# Reshaping a minibinder against an Actinomycetes amidohydrolase-related protein

The starting design is a 68-residue minibinder that lays its second and third helices against its target, an amidohydrolase-related domain-containing protein from Actinomycetes.

Target sequence: MSAQTPAWPSPGSPALDVLDRRTPPPEFVDAHAHLGPYSLFFIPDHGAADLVRVMDRCGVARTLLSSHLAIQCDAAAGNDATAAAVAAFPDRLAGYLVVNPWQDPVAELSRWAGDPRFAGIKLHPSLHEYRLTGPRYRPVWEYAAERRCPVLTHTTSGLPYDDPAMVGEVAGRYPEVTILAGHSGLFRAGFDDAIEVARRHPNVVLELCGSFMHGDEISRMVGEVGSGQVVFGSDVPFIDLRMSLGRVIFARLSEADRRAVLGGTMRRVLATAPRAA

Starting binder: GAWREAAEALLFKLRSRDGSSEERWRRLFSEALQILALHIFSDDEEESKEAAEYFREFVELYEKEMKR

Backbone model:
Amino acid sequence: MSAQTPAWPSPGSPALDVLDRRTPPPEFVDAHAHLGPYSLFFIPDHGAADLVRVMDRCGVARTLLSSHLAIQCDAAAGNDATAAAVAAFPDRLAGYLVVNPWQDPVAELSRWAGDPRFAGIKLHPSLHEYRLTGPRYRPVWEYAAERRCPVLTHTTSGLPYDDPAMVGEVAGRYPEVTILAGHSGLFRAGFDDAIEVARRHPNVVLELCGSFMHGDEISRMVGEVGSGQVVFGSDVPFIDLRMSLGRVIFARLSEADRRAVLGGTMRRVLATAPRAA
Amino acid sequence: GAWREAAEALLFKLRSRDGSSEERWRRLFSEALQILALHIFSDDEEESKEAAEYFREFVELYEKEMKR
């Protein structure tokens, strides 16, 4: 008998709630979601109210989101949209301030400095075609270090802008900044790279959203780096929230680790953020 | 619908275990659970209940296989 044999699903597991057609208690935190349409894919139901309805059905208490408009086009306009969505659902949503390295990072950081609607910063080096390690992001890292503000960055293993190795470089320079490695390198081969970076850098947290993620990989990540460096993220509405959530709920994890990944770790990350000082 | 046919096909494939490596078998099993999660969360009571029954079958199969 292996140490994992009994209790899957264990008493008290949210898997039992779902299997019995009960909504899990509203305690999950989604570290990675988006607001609005995306130019490369058709996405129905991309509004804040639609998101909150799905959150209610799934036991998600809080979702952190960033604007597709801010990422793809106009950072200032998209961040305004994020702020409005958070204001409409302040107990359920929190924002990532998107910083586009080509659209005056200093001005945008200053514009929202101290605003409680933004709990972190979102970067997308690949879509912005700018290296995560480049000097245009220095104001972001300095801002995040001063405020203990988490930074969620897209990562794509093997690409020149946001390879996990670059996350490691930045993590070494700014050990006070929690860095969420969005998608954990994105592709199956990239998960190894992201795990190695998180193993070497305690301020790097693996974020789980992405089409290639699955429960067995989640179990491995938690085993390699510990649940204190792994957070649930959905990529909703790009990916169905229930699908993203289910891969964690039904993963082979201890219940303590599952609870951490589904909420506890991200709550800890947010407790060090400047939002409420 | 189509998800039921997919679930049956995955159960058949997993039960057959036709020379697949343990790693590949685990990935296929994990993929099956991801598909079922969507339907377990369904507002449709019968769909949710049916998907939960498939989930129990997959877990039972997994536990049996992992004890080998």

On binder helix 2, Phe41 nestles among target Val18, Cys58, Arg242 and Ile249, while Ser30 and Gln34 sit by target His214. Binder Asp43, in the following loop, pairs with target Arg57, and helix 3 runs past target Trp8, Leu19 and Arg21. All structures and effects on binding here are computational predictions, not measurements.

## p.Leu38Thr and p.Ile40Leu

The predicted effect is neutral, so the starting design remains the running best. Thr38 keeps leucine's contact with target Arg242 and adds Asp240. Leu40 still meets target Phe250 but gives up Val18 and Leu19, and binder Gln34 loses its hydrogen bond to target Arg247. Gains and losses may cancel.

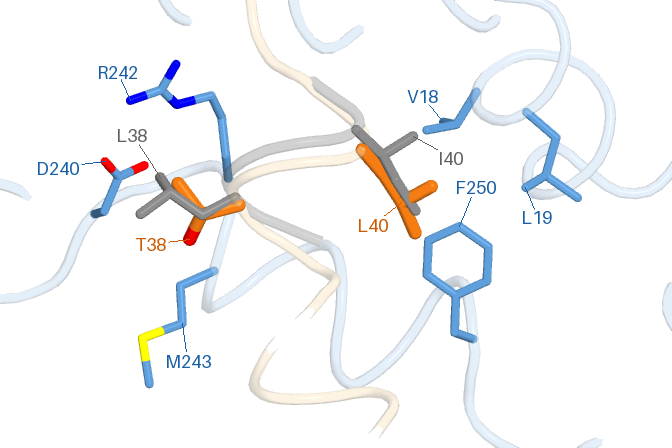
p.Ile40Leu and p.Leu38Thr, old side chains gray and new ones orange, with target Val18, Leu19, Asp240 and Phe250 in blue. Only one of the repeated predictions is pictured each time, with dashes for its possible hydrogen bonds; the text goes by what most predictions agree on, which may be fewer bonds.

## p.Arg26Thr, p.Gln34Glu, p.Ala37Ser and p.Phe55Ile

By the model, this mutant is far more likely to bind, and all four replacements carry forward. Thr26 removes a positive charge from beside target Arg252. Glu34 turns a hydrogen bond with target Arg247 into a salt bridge and also hydrogen-bonds to target His214. Ser37 only grazes the surface alanine rested on, while Ile55 keeps phenylalanine's contacts with target Leu19 and Phe250. Better charge matching is a plausible cause, though no replacement is tested alone.

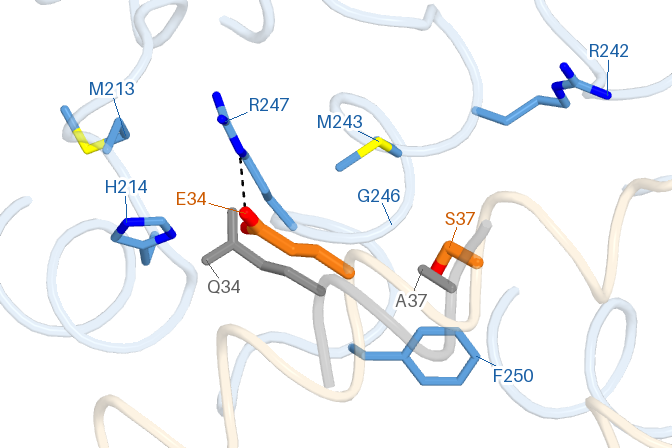
p.Gln34Glu and p.Ala37Ser beside target His214, Gly246, Arg247 and Phe250.

## p.Ser30Asp, p.Leu33Ile and p.Leu38Thr

A large positive predicted effect makes this the running best. Ser30 hydrogen-bonded to the backbone of target Asp216, and Asp30 reaches that of target Gly215 too. These residues begin a helix, where exposed backbone amides often welcome a carboxylate, which may outweigh repulsion from target Asp216. Ile33 stays against target Phe250, and the smaller Thr38 keeps target Asp240 while leaving Arg242 and Met243.

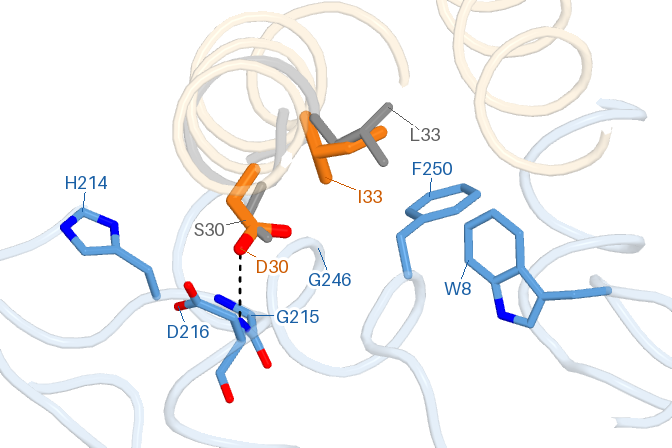
p.Ser30Asp and p.Leu33Ile with target Gly215, Asp216 and Phe250.

## p.Ser37Leu, p.Ile40Phe, p.Asp43Asn and p.Glu63Gln

The predicted effect is strongly negative, and the mutant is dropped. Neutral Asn43 loses aspartate's salt bridges to target Arg53 and Arg57. Leu37 presses on target Met243, Gly246 and Phe250 where serine made little contact, and its bulk may explain why the binder shifts. Phe40 still meets target Val18, and Gln63 gains a hydrogen bond to target Trp8's backbone.

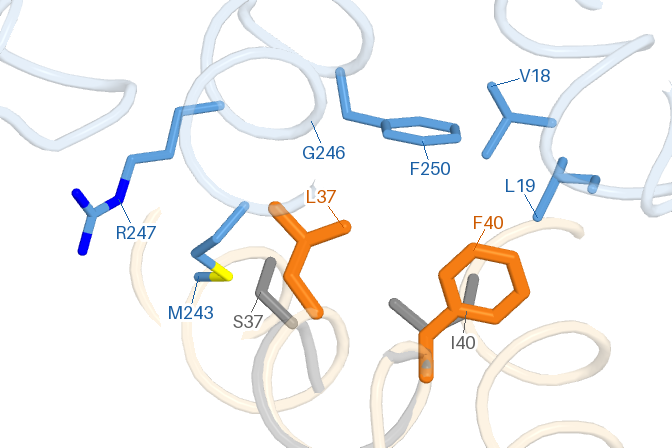
p.Ser37Leu and p.Ile40Phe near target Val18, Met243, Gly246 and Phe250, with the old binder laid onto the new pose.

## p.Glu23Trp, p.Ser37Gln, p.Phe41Ser and p.Glu45Gln

This mutant is far less likely to bind, by the model, which cannot place it reliably. Ser41 presumably vacates the hydrophobic pocket by target Val18 and Leu245, and Gln45 lacks the charge that paired with target Arg21. Gln37 enlarges a small side chain, while binder Glu23 had no steady contact to lose.

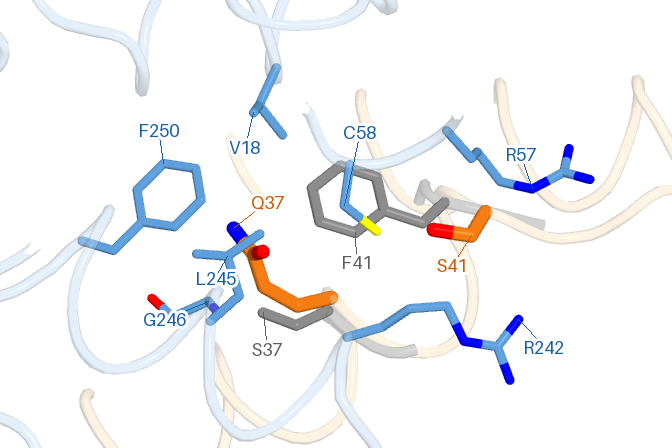
p.Phe41Ser and p.Ser37Gln laid onto the earlier pose, near target Val18, Cys58, Leu245 and Gly246.

## p.Glu23Gln, p.Asp30Lys and p.Phe41Leu

Together these have a large negative predicted effect. Lys30 leans on target His214 but loses aspartate's backbone hydrogen bonds, which its charged amine cannot accept. Leu41 stays in the pocket yet falls short of target Leu245. Binder Arg27 also loses its salt bridge to target Asp216, while position 23 remains off the interface.

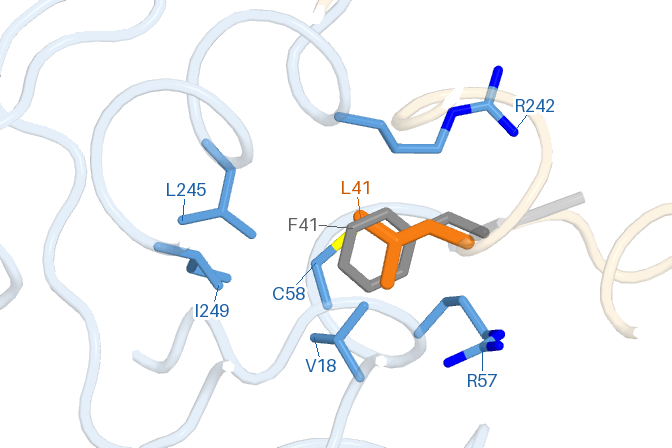
p.Phe41Leu among target Val18, Cys58, Arg242 and Leu245.

## p.Arg27Tyr, p.Thr38Asn, p.Asp43Glu and p.Glu45Arg

Binding becomes much less likely in the model, probably because several charge pairs break at once. Tyr27 loses arginine's salt bridge to target Asp216, Glu43 touches target Arg57 without bridging, and Arg45 faces target Arg21 with a like charge. Binder Glu34 also parts from target Arg247. Asn38 preserves the contact with target Asp240.

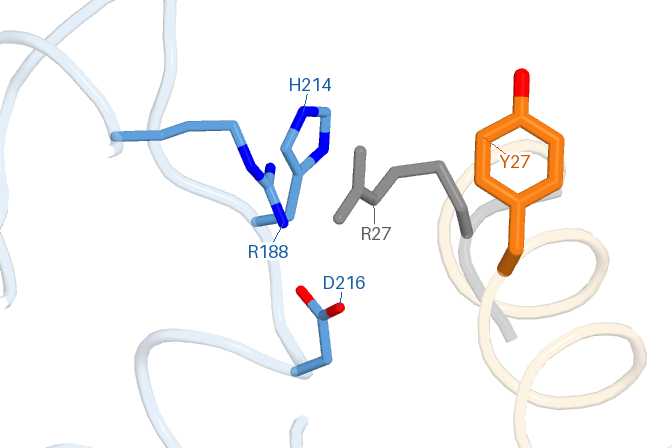
p.Arg27Tyr with target Arg188, His214 and Asp216.

## p.Ser37Glu, p.Thr38Asp and p.Asp43Tyr

The predicted effect is sharply negative, with no dependable structure to inspect. Tyr43 cannot reproduce the salt bridges to target Arg53 and Arg57. Asp38 would put a like charge beside target Asp240, and Glu37 may crowd the space serine occupied.

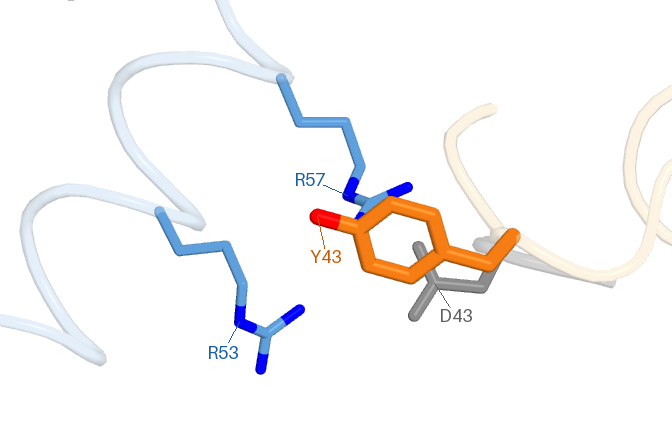
p.Asp43Tyr superimposed on the earlier pose, beside target Arg53 and Arg57.

## p.Phe29Val, p.Phe41Trp and p.Glu63Pro

The model finds this mutant less likely to bind. Trp41 keeps phenylalanine's pocket contacts and adds target Ile249, but the short Val29 no longer reaches target Trp8. Pro63 contacts target Arg252, although proline tends to disrupt helices. Those costs may outweigh a fuller pocket.

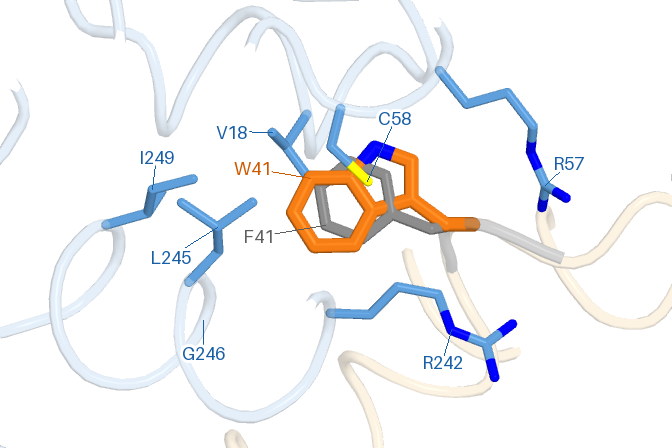
p.Phe41Trp among target Val18, Arg57, Cys58, Leu245 and Ile249.

## p.Phe29Ile, p.Ile33Ser, p.Asp43Phe and p.Glu63Met

Here the predicted effect is heavily negative, and the binder's placement is uncertain. Ile29 removes the ring that lay against target Trp8, Ser33 offers target Phe250 little nonpolar surface, and Phe43 has no charge for target Arg53 and Arg57. Any of these could contribute. Met63 replaces a residue that hardly met the target.

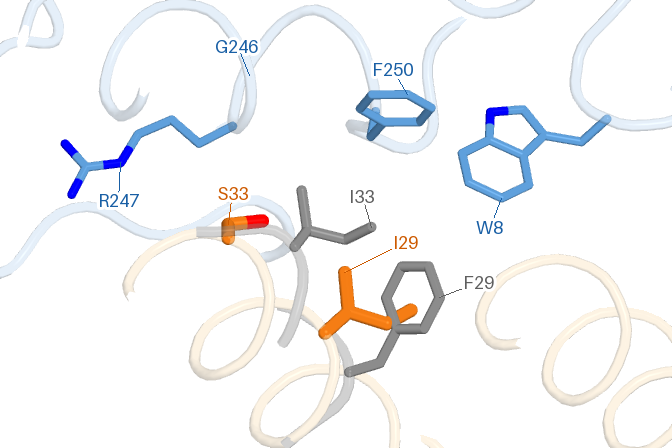
p.Ile33Ser and p.Phe29Ile laid onto the earlier pose, with target Trp8 and Phe250.

## p.Gly1Ser and p.Glu63Arg

The predicted effect is positive, and both replacements join the running best. Glu63 only brushed target Ala7 and Trp8, whereas Arg63, a longer side chain and a good donor, hydrogen-bonds to the backbone of target Trp8. Binder position 1 makes no steady contact either way, so the new bond is a plausible but unisolated cause.

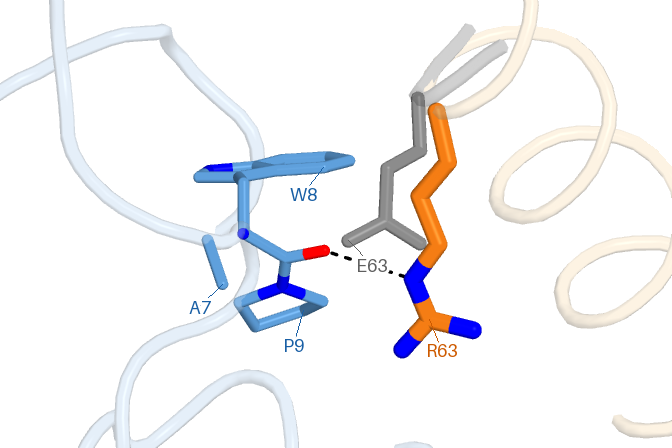
p.Glu63Arg alongside target Ala7, Trp8 and Pro9.

## p.Phe29Met, p.Asp30Ser and p.Tyr62Phe

Against the updated running best, this mutant is far less likely to bind, by the model. Asp30 had both a hydrogen bond to target Asp216's backbone and a salt bridge to target Arg252, and Ser30 keeps neither. Met29 loses touch with target Trp8. Phe62 preserves tyrosine's contacts with target Trp8 and Arg252, making the other two likelier culprits.

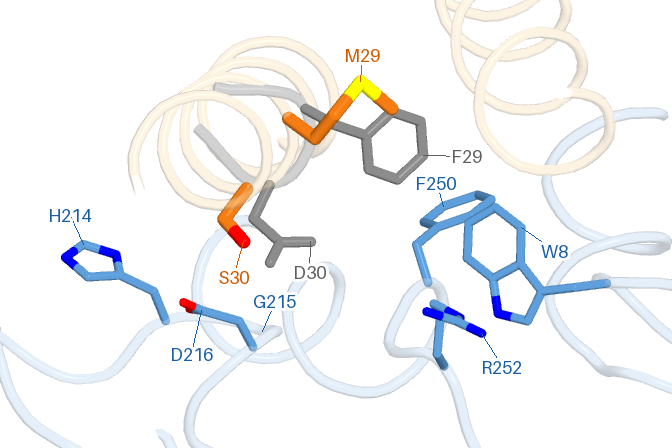
p.Asp30Ser and p.Phe29Met near target Trp8, Gly215, Asp216 and Arg252.

## p.Thr26Gln, p.Ser37Gln and p.Phe41Lys

A strongly negative predicted effect follows, and the model settles on no trustworthy arrangement. Lys41 would bring a positive charge into a largely nonpolar pocket beside target Arg242. The glutamines replace small residues that skimmed the target, and may not fit.

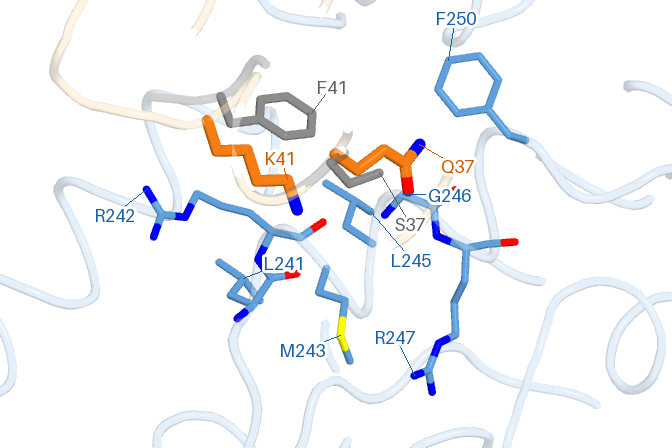
p.Phe41Lys and p.Ser37Gln overlaid on the earlier pose, with target Arg242, Leu245 and Gly246.

## p.Ile33Met and p.Val59Asp

This pair makes binding less likely in the model. Met33 keeps target Phe250 and adds Trp8, but Asp59 loses valine's contact with target Leu19 and sets a charge against target Trp8. That nonpolar patch probably compensates poorly for stripping water from a carboxylate.

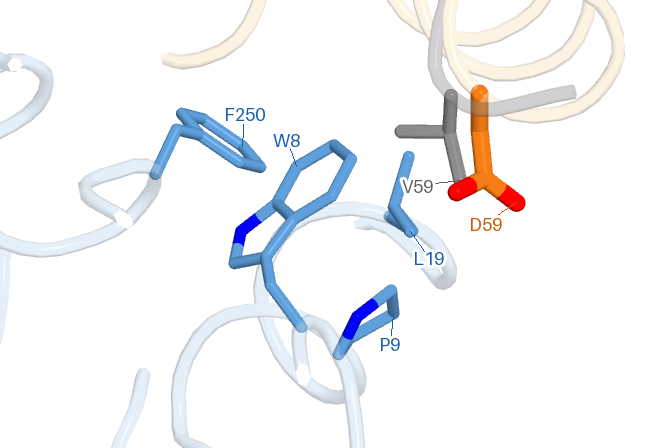
p.Val59Asp with target Trp8, Pro9, Leu19 and Phe250.

## p.Thr26Leu, p.Glu45Ser and p.Ser48Glu

The predicted effect is negative. Ser45 trades a salt bridge to target Arg21 for a backbone hydrogen bond. Glu48 forms salt bridges to target Arg21 and Arg57, where serine had only hydrogen-bonded to the former. Leu26, like threonine, makes scant contact. These contacts do not readily explain the decline.

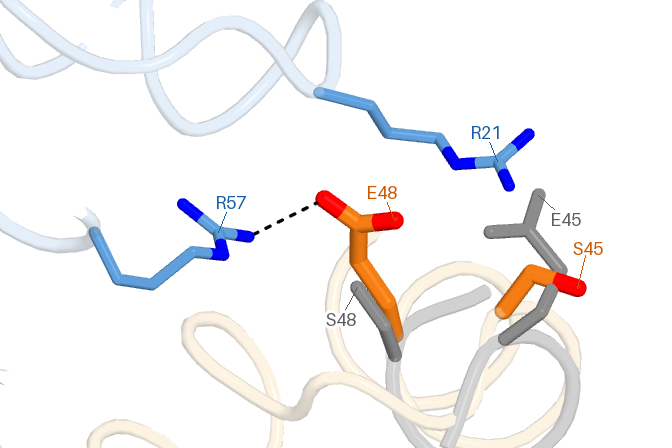
p.Ser48Glu and p.Glu45Ser beside target Arg21 and Arg57.

## p.Glu34Lys, p.Phe41Gly, p.Lys49Glu and p.Arg56Gln

By the model, binding is far less likely, and no reliable complex emerges. Lys34 would repel target Arg247, glutamate's former partner, and Gly41 would leave the pocket empty. Binder Lys49 and Arg56 had rested on target Arg21 and Leu19 respectively, so their replacement may also matter.

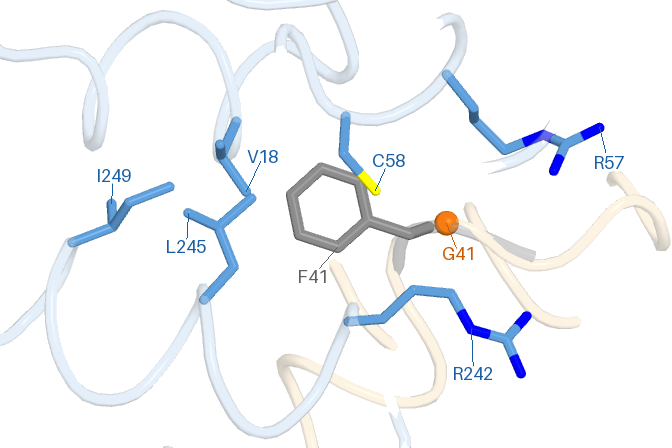
p.Phe41Gly placed on the earlier pose, among target Val18, Cys58, Arg242 and Leu245.

## p.Phe29Met, p.Glu45Val and p.Ile55His

The predicted effect is large and negative. Val45 touches target Arg21 but cannot form glutamate's salt bridge. His55 keeps isoleucine's contacts with target Leu19 and Phe250, though a polar ring probably suits them less. Met29 retains target Trp8 this time, while binder Asp30 loses its salt bridge to target Arg252.

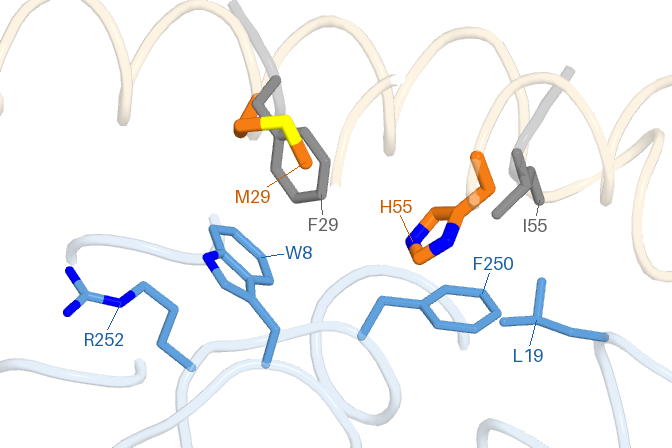
p.Ile55His and p.Phe29Met near target Trp8, Leu19, Phe250 and Arg252.

## The final design and what the target wants

The overall best is the p.Gly1Ser and p.Glu63Arg mutant, which inherits p.Arg26Thr, p.Ser30Asp, p.Leu33Ile, p.Gln34Glu, p.Ala37Ser, p.Leu38Thr and p.Phe55Ile. The model places it confidently and finds it far more likely to bind than the starting design.

Final binder: SAWREAAEALLFKLRSRDGSSEERWTRLFDEAIEILSTHIFSDDEEESKEAAEYIREFVELYRKEMKR

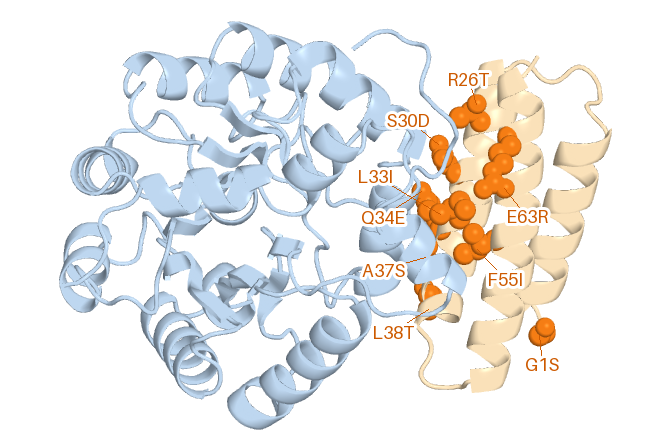
The final complex, target pale blue and binder pale orange, with side chains that differ from the start as orange spheres.

Because replacements always come in groups, preferences at single positions are inferences. The predictions favor acidic binder residues opposite the target's arginines: Asp30 by target Arg252 and the backbone of Asp216, Glu34 by target Arg247, Asp43 by target Arg57, and Glu45 by target Arg21. Binder Arg27 supplies the reverse pairing with target Asp216 and Glu217.

They also favor a nonpolar center. Binder Phe41 fills the pocket of target Val18, Cys58, Arg242 and Leu245, while binder Phe29, Ile33, Ile55 and Val59 cover target Trp8, Leu19 and Phe250. At the edge, a long donor at binder position 63 can reach target Trp8's backbone.

On the binder, the predictions argue against removing or reversing those paired charges, enlarging Ser37, shrinking or charging position 41, and putting polar side chains at positions 33, 55 or 59.